Client: A phenylalanine stands out on this target, a Cohaesibacter phasin protein, with binder side chains gathered around it.

The target is: MSSASGFFEIPEEFRTLTERGIEHSFQAYESFRDAASDTAERFEKPARAINSALVDANKKAFSAADEGMKASFELATDLARATSVQEAMMLQTKYMQSQMMRFGEVASAMAEMATRMSVGATPQNKSE

The starting minibinder is: LNKGMKELVDFFSELLDEFDDEESEDAKRILKWIEETGGPNVSTIYGFEFLFEFIQFKIIKKLIKNN

In silico complex, binder last:
């Protein structure tokens, strides 16, 4: 029973974060994300011909960004339903931990790109 | 021009308009940069992610202050 801590309201300044607003915004995000994905697909072959390591790193960064945005919308939904400050802080903490993991994955992908570019690049001269 | 991008920009703009401090004005400049860049790509997705985290931080900070 949470009646002692059951009175919890999102500050009035954040009324746009209602479930309806979040759902509408998530659909807008999916449309935006799909347009980005379509663009990336159209340019993949020519971009890979120039720099395949960069293309691979960018695809991993894109996937991580998409997963991060989905997690952000899920957090917003969970916050809108939270019944205590403690619950809200716990939800935020779990989200931040998952973001740190995704950030590590992107950092690893960037390191892989740098390694592949230094090995697979065609040397021109040192001044570059 | 992208309907999803326009709606998403409007969502964050409405949220940021609830604040009147310099941090929120800087966030509005980032939102404007996203809109002017125009193309859906990794950079603009991360831009929106940053804005989302900024707003979430403001919400949590407000909740702590009020309790």
């Amino acid at each position: 029973m949470s009646s002692a801590s059951g009175f919890f309201e999102i500050p009035e300044e954040f009324r746009t974060l209602t479930e309806r607003g979040i759902e509408h915004s998530f659909q807008a995000y999916e449309s935006f994300r799909d347009a980005a994905s379509d663009t990336a697909e159209r340019f993949e072959k020519p971009a890979r011909a120039i720099n395949s390591a960069l293309v691979d790193a960018n695809k991993k960064a894109f996937s991580a960004a998409d997963e991060g945005m989905k997690a952000s919308f899920e957090l917003a939904t969970d916050l809108a339903r939270a019944t205590s400050v403690q619950e809200a802080m716990m939800l935020q903490t779990k989200y931040m931990q998952s973001q740190m993991m995704r950030f590590g994955e992107v950092a690893s992908a960037m390191a892989e790109m740098a390694t592949r570019m230094s090995v697979g690049a065609t040397p021109q001269n040192k001044s570059e | 021009l992208n309907k999803g991008m326009k709606e998403l920009v409007d969502f964050f703009s409405e949220l940021l308009d609830e604040f009147d401090d310099e941090e929120s004005e800087d966030a509005k400049r980032i939102l404007k940069w996203i809109e002017e860049t125009g193309g859906p790509n990794v950079s603009t997705i991360y831009g929106f992610e940053f804005l989302f985290e900024f707003i979430q931080f403001k919400i949590i900070k407000k909740l702590i202050k009020n309790n």

Consultant: That is target Phe32, which meets binder Met5, Pro40, Ile45 and Phe48. Every structure and binding effect here is a computed prediction, not a measurement.

Client: Binder Ile45 sits against target Phe32, Phe62 and Ala65, and binder Leu63 against target Phe8 and Pro11. What is predicted for I45L with L63I?

Consultant: Improvement. Leu45 keeps those partners and adds target Tyr29, while Ile63 trades target Pro11 for Ile10. Leucine may fit the aromatic cluster better, though either mutation could be responsible. Both carry forward.

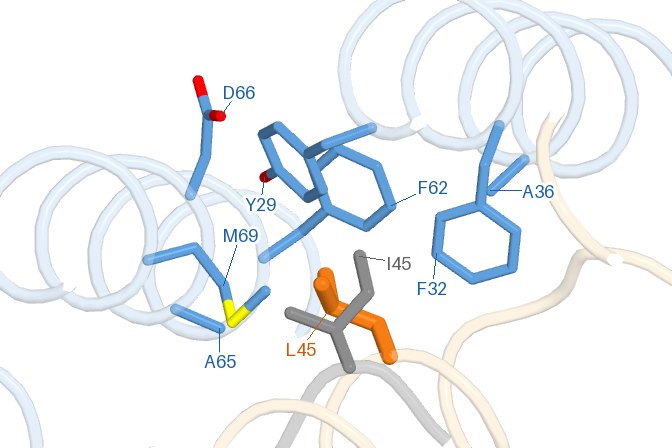
I45L near target Tyr29, Phe32 and Phe62, with the old side chain gray, the new one orange and target residues blue. Throughout, dashed lines are the polar contacts of just the one model drawn; the description keeps to bonds found in a majority of the models.

Client: Binder Pro40 rests on target Phe32, Ala35 and Ala36, Leu45 fills the aromatic cluster, and Glu53 hydrogen-bonds to target Gln99. With P40D, L45R and E53V, would binding suffer?

Consultant: Yes, severely, by prediction. No reliable binding pose emerges. Burying charges in a nonpolar patch is a plausible cause.

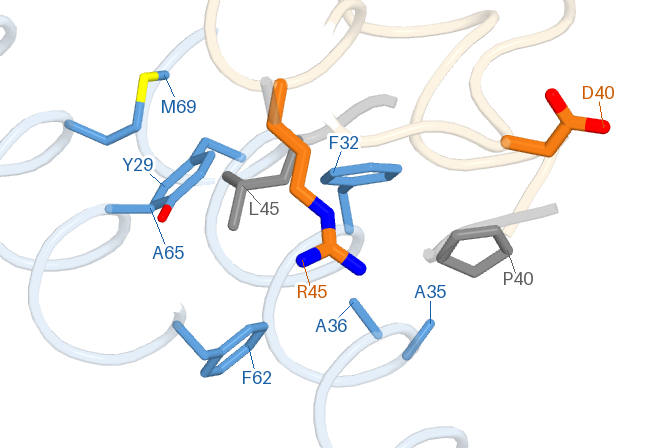
L45R and P40D beside target Tyr29, Phe32, Ala35 and Phe62.

Client: Binder Glu7 hydrogen-bonds to target His24, and Phe48 lies against target Phe32 and Met69. Would E7D with F48I strengthen the grip?

Consultant: No, the predicted grip is much weaker. Asp7 only grazes target Ala28, and Ile48 keeps Met69 but loses Phe32. Both replacements may be too short to reach the old partners.

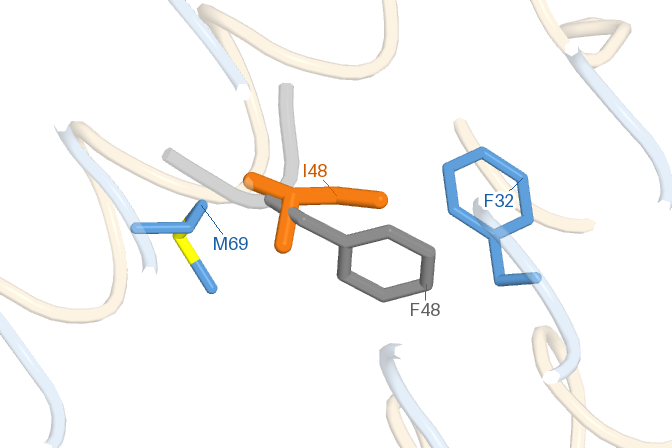
F48I beside target Phe32 and Met69.

Client: Binder Leu8 nestles among target Ser25, Ala28, Tyr29 and Phe32, while Glu14 brushes target Leu17. What is the short verdict on L8Y with E14W?

Consultant: A steep predicted decline. The binder cannot be placed with confidence, so its new contacts are unknown. Tyrosine may be too bulky for leucine's niche.

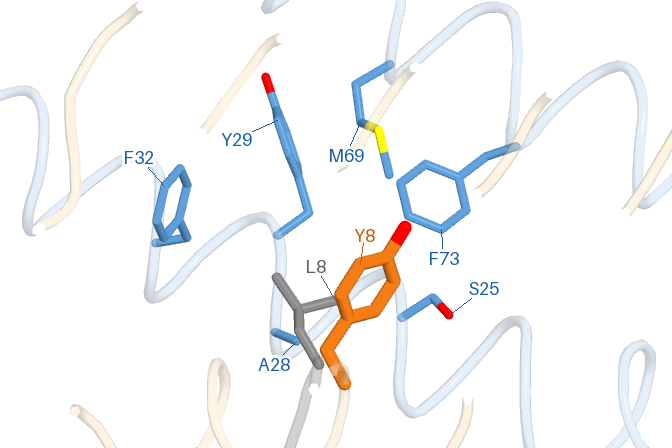
L8Y among target Ser25, Ala28, Tyr29 and Phe32.

Client: Binder Gly4 skims target Ala28, Ser31 and Phe32, Leu8 occupies that niche, and Asn66 has no lasting partner. Would G4A, L8F and N66K hurt binding?

Consultant: Yes, predicted binding falls sharply, with no dependable pose. Another ring at binder position 8 suggests crowding again, although the added methyl at position 4 could contribute.

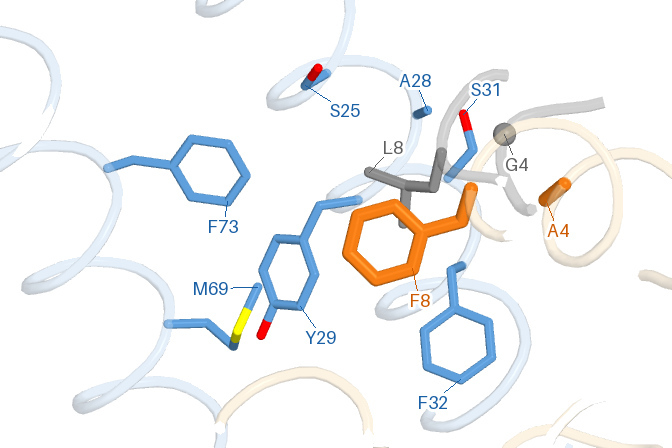
L8F and G4A near target Ala28, Tyr29, Ser31 and Phe32.

Client: Binder Phe11 touches target Gly21, Ile22 and Ser25, and Val42 touches target Phe62. Would F11L with V42I tighten the hold?

Consultant: Yes, predicted binding strengthens. Leu11 meets target Leu17 and Arg20, and Ile42 adds target Ala61. Binder Glu14 also gains a salt bridge to Arg20, so the smaller leucine may let the first helix settle differently. Both mutations join the best design so far and share the credit.

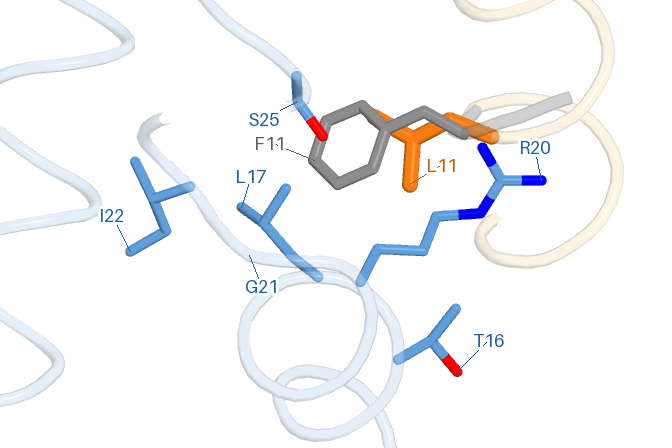
F11L near target Leu17, Arg20, Gly21 and Ser25.

Client: Binder Phe52 contacts target Leu17, Met69, Ser72 and Phe73, and Ile59 contacts target Pro11 and Phe14. How would you sum up F52E with I59V?

Consultant: A large predicted decline, leaving no trustworthy pose. Glutamate probably pays heavily to shed water in this mostly oily pocket, and valine offers less surface for packing.

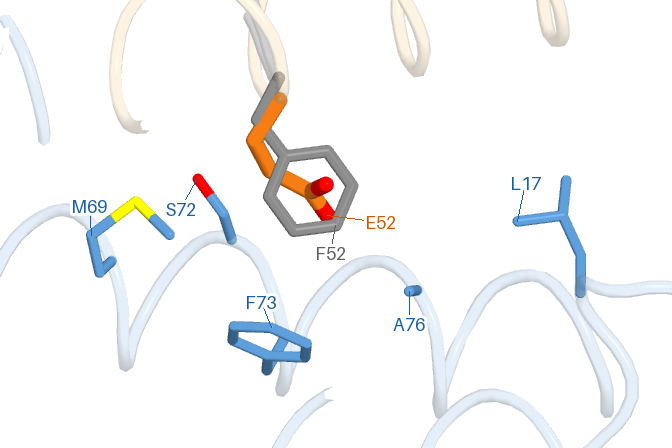
F52E among target Leu17, Met69, Ser72 and Phe73.

Client: Binder Leu11 meets target Leu17 and Arg20. Binder Glu18 touches target Glu13 and hydrogen-bonds to Thr16, while binder Glu49 touches target Met69 and hydrogen-bonds to Gln99. Would binding suffer with L11F, E18L and E49H?

Consultant: No, it is predicted to hold about steady. Phe11 contacts target Leu17 and Ser25, Leu18 keeps Glu13, and His49 lies on target Gly68 and Met69. New packing may offset the lost hydrogen bonds and Arg20 salt bridge. These mutations are not kept.

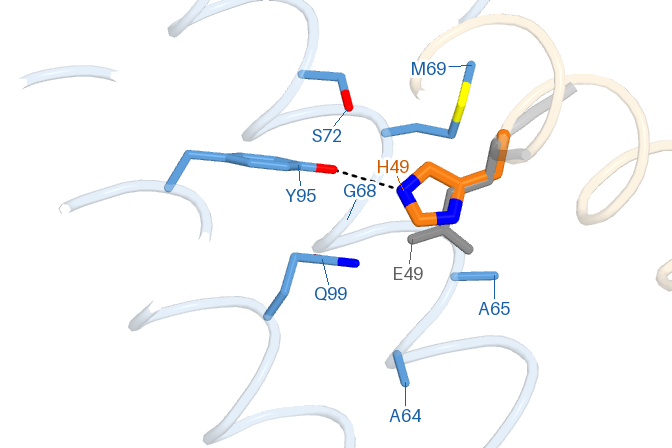
E49H near target Gly68, Met69 and Gln99.

Client: Binder Gly4 lies close to target Phe32, Glu14 pairs with target Arg20, and Glu18 bonds to target Thr16. Would G4D, E14A and E18L improve the grip?

Consultant: No, the modelled grip weakens greatly and the pose becomes uncertain. Since E18L appears in the neutral variant, suspicion leans toward the new charge near Phe32 or the removal of binder Glu14.

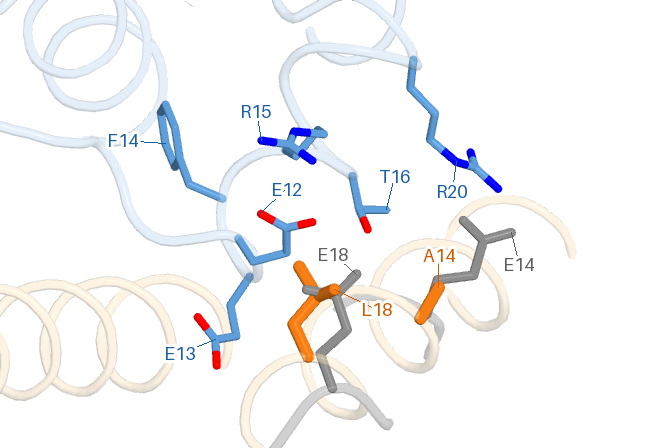
E18L and E14A, overlaid on the earlier design's pose, near target Glu13, Thr16 and Arg20.

Client: Binder Gly4 only skims the target, while Phe52 fills the pocket by target Leu17 and Phe73. Briefly, what follows from G4Y with F52L?

Consultant: A large decline in predicted binding. Tyr4 lies against target Ser31 and Phe32, while Leu52 stays in the pocket but loses Leu17. Leucine may underfill it, or tyrosine may displace the first helix.

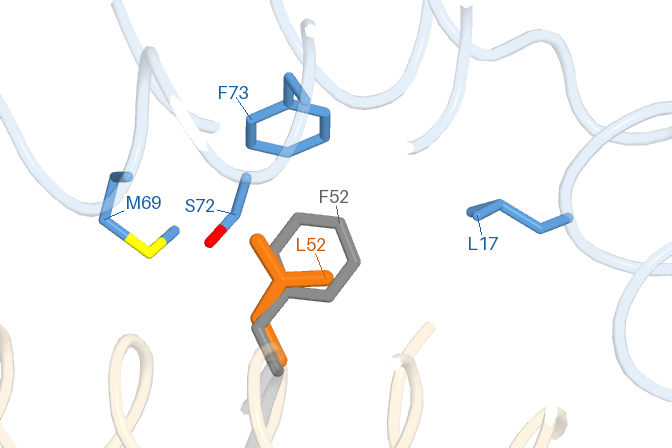
F52L among target Leu17, Met69, Ser72 and Phe73.

Client: Binder Leu11 touches target Leu17 and Arg20, and binder Phe48 and Phe52 share target Met69. Would L11I, F48L and F52G cost binding?

Consultant: Yes, heavily, the prediction says, and no clear pose remains. Removing both rings probably hollows out the interface, and glycine may also loosen the helix.

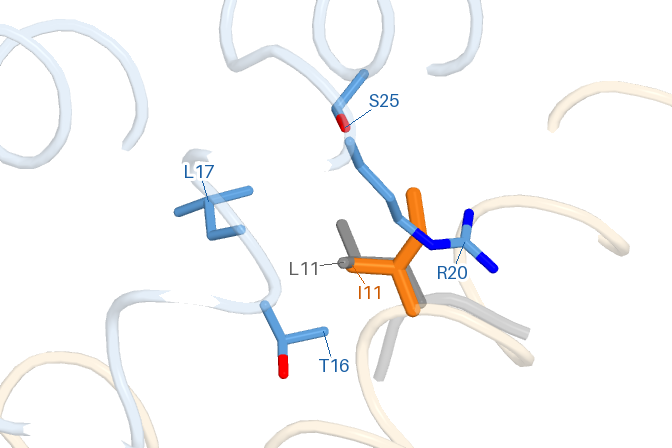
L11I, overlaid on the earlier design's pose, near target Leu17 and Arg20.

Client: Binder Leu8 contacts target Ala28, Tyr29 and Phe32, and Phe19 contacts target Glu13. Binder Tyr46 covers target Ala61 and Ala65, hydrogen-bonding to the Ala61 backbone. Would L8F, F19S and Y46S strengthen binding?

Consultant: No, it is expected to be far weaker, with the binder's placement unresolved. Position 8 may again be crowded, while the serines give up aromatic surface.

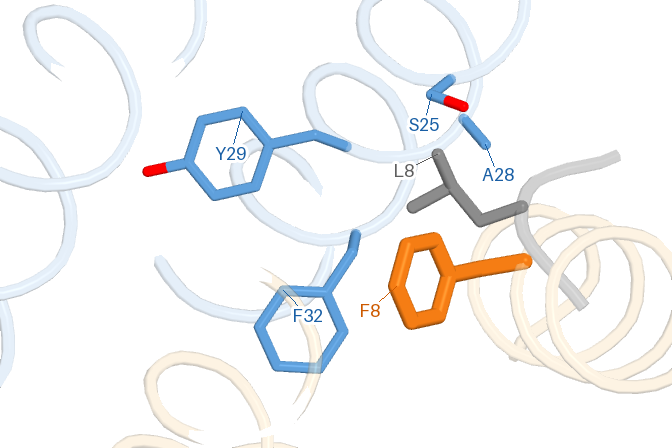
L8F among target Ser25, Ala28, Tyr29 and Phe32.

Client: Binder Asn2 grazes target Ser31, Phe32 and Ala35, and Leu11 rests on target Leu17 and Arg20. A verdict on the predicted effect of N2G with L11A?

Consultant: Decline. Gly2 has no stable contact, and Ala11 shifts to target Ser25. The hydrogen bond to target His24 and the Arg20 salt bridge disappear, suggesting that alanine is too small to hold the first helix in place.

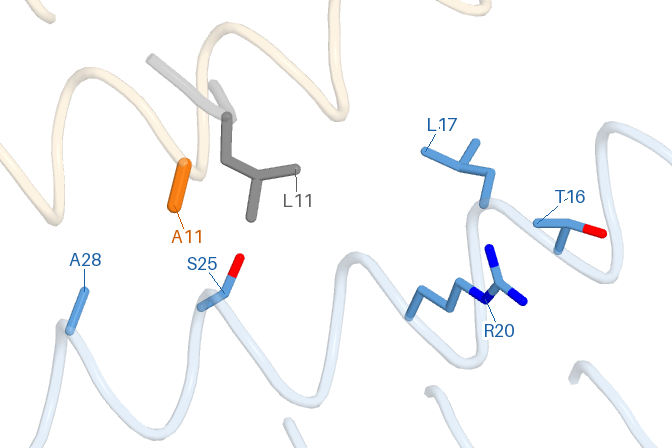
L11A near target Leu17, Arg20 and Ser25.

Client: Binder Phe19 touches target Glu13, and Phe52 fills its pocket. Binder Gln56 contacts target Ser72 and Leu75, hydrogen-bonding to the Ser72 backbone. Would binding suffer under F19T, F52L and Q56R?

Consultant: Yes, the computed loss is large. Thr19 keeps Glu13, and Arg56 touches Leu75 and hydrogen-bonds to target Tyr95, but Leu52 loses target Leu17 and Phe73. The new bond apparently cannot make up for thinner hydrophobic packing.

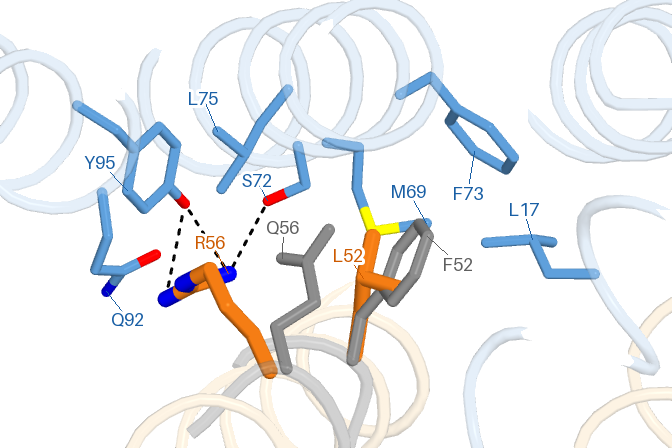
Q56R and F52L near target Ser72, Phe73, Leu75 and Tyr95.

Client: Binder Glu14 pairs with target Arg20, and Leu15 leans on target Thr16. Would E14R with L15Q give a firmer hold?

Consultant: No, a far weaker one is predicted, without a credible pose. Arginine would likely repel Arg20, and glutamine makes a nonpolar contact point polar.

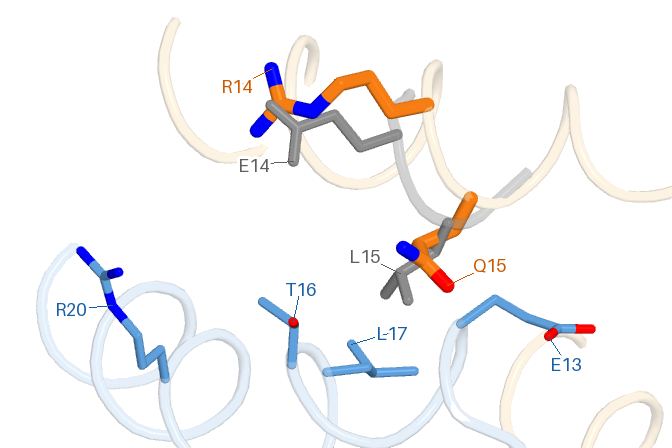
L15Q and E14R near target Thr16, Leu17 and Arg20.

Client: Binder Pro40 sits on target Phe32, Phe52 sits against target Met69 and Phe73, and Lys62 forms a salt bridge with target Glu13. What is the verdict on P40A, F52Y and K62V?

Consultant: A sharp predicted decline, with no pose firm enough to interpret. The pocket may reject a hydroxyl, but losing proline's rigidity or the salt bridge could matter as much.

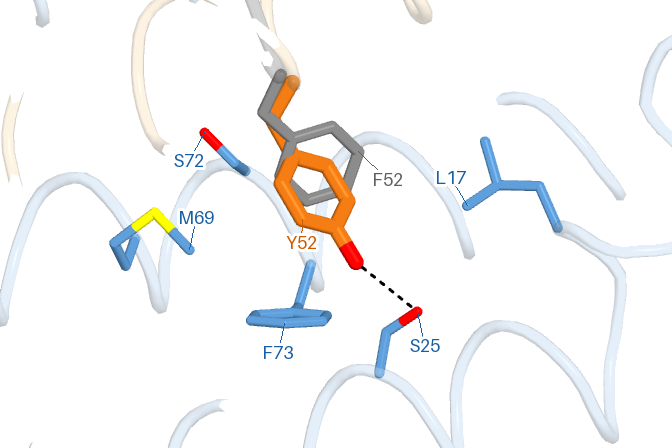
F52Y among target Leu17, Met69, Ser72 and Phe73.

Client: Binder Ile42 touches target Ala61 and Phe62, Gln56 bonds to the backbone of target Ser72, and Ile59 touches target Pro11 and Phe14. Would I42S, Q56L and I59M harm binding?

Consultant: No, predicted binding improves. Leu56 lies along target Ser72, Leu75 and Ala76, Met59 meets target Glu13 and Phe14, and Ser42 hardly reaches Phe62. Leucine plausibly suits that largely nonpolar stretch better than glutamine, though its effect is not isolated. This becomes the best design so far.

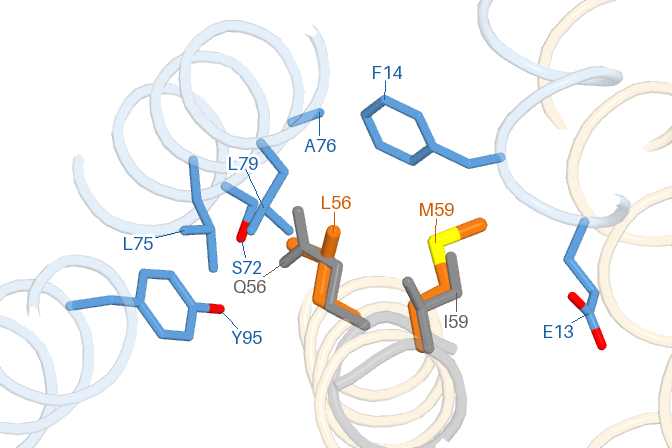
Q56L and I59M near target Glu13, Phe14, Leu75 and Ala76.

Client: Binder Asn41 brushes target Phe32, Ala36 and Thr39, Leu45 occupies the aromatic cluster, and Glu49 rests on target Ala65 and Met69. Would N41D, L45Q and E49H strengthen the grip?

Consultant: No, the predicted grip weakens greatly. Asp41 remains peripheral, Gln45 hydrogen-bonds to target Tyr29, and His49 bonds to target Gln99. Those contacts alone don't explain the loss. Since E49H also appears in the neutral variant, a buried polar group at position 45 or the new charge at 41 seems likelier.

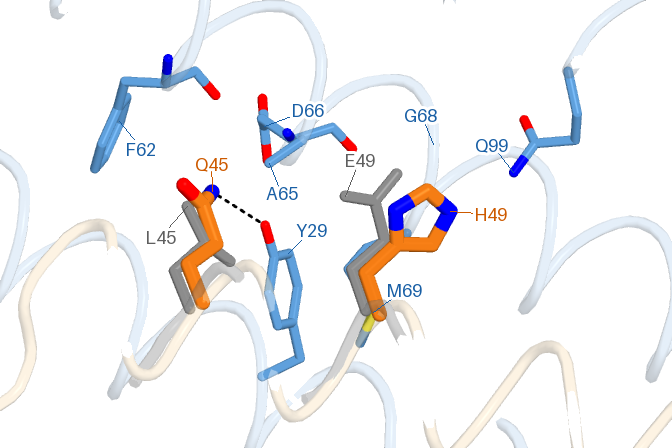
L45Q and E49H near target Tyr29, Phe62, Met69 and Gln99.

Client: Which design is best overall?

Consultant: The one carrying F11L, V42S, I45L, Q56L, I59M and L63I relative to the start. It is predicted to bind far better than the starting design, with a confidently modelled interface.

Its sequence is: LNKGMKELVDLFSELLDEFDDEESEDAKRILKWIEETGGPNSSTLYGFEFLFEFILFKMIKKIIKNN

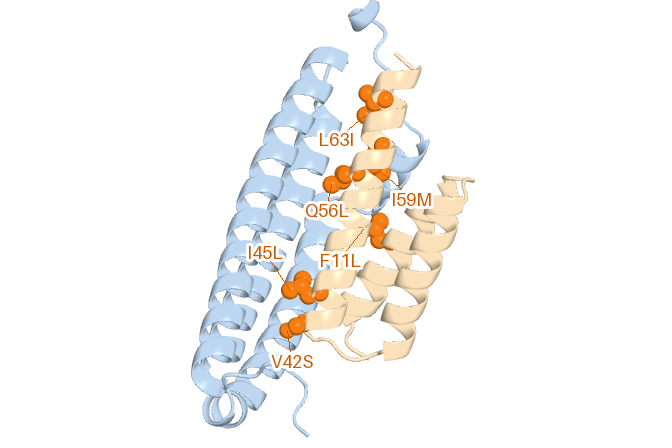
The whole final complex, with the target pale blue, the binder pale orange and side chains that differ from the start as orange spheres.

Client: So what does this target want from a binder?

Consultant: The predictions favor a well-fitted hydrophobic stripe along the binder's third helix, though the mutations come in groups, so each preference is an inference. Leucine at 45 suits target Tyr29, Phe32 and Phe62. Phenylalanines at 48 and 52 cover target Phe32, Met69 and Phe73. Leucine at 56 matches target Leu75 and Ala76, and methionine at 59 and isoleucine at 63 extend the stripe to target Phe14 and Phe8. Binder position 42 tolerates serine, and Pro40 is worth keeping against target Phe32.

On the binder's first helix, they favor glycine at 4 and leucines at 8 and 11. Around the rim, they favor polar partners: binder Glu7 for target His24, binder Glu14 for target Arg20, and binder Lys62 for target Glu13. They argue against rings at binder position 8, charged or polar groups at 45 and 52, smaller side chains at 48 and 52, and a positive charge facing target Arg20.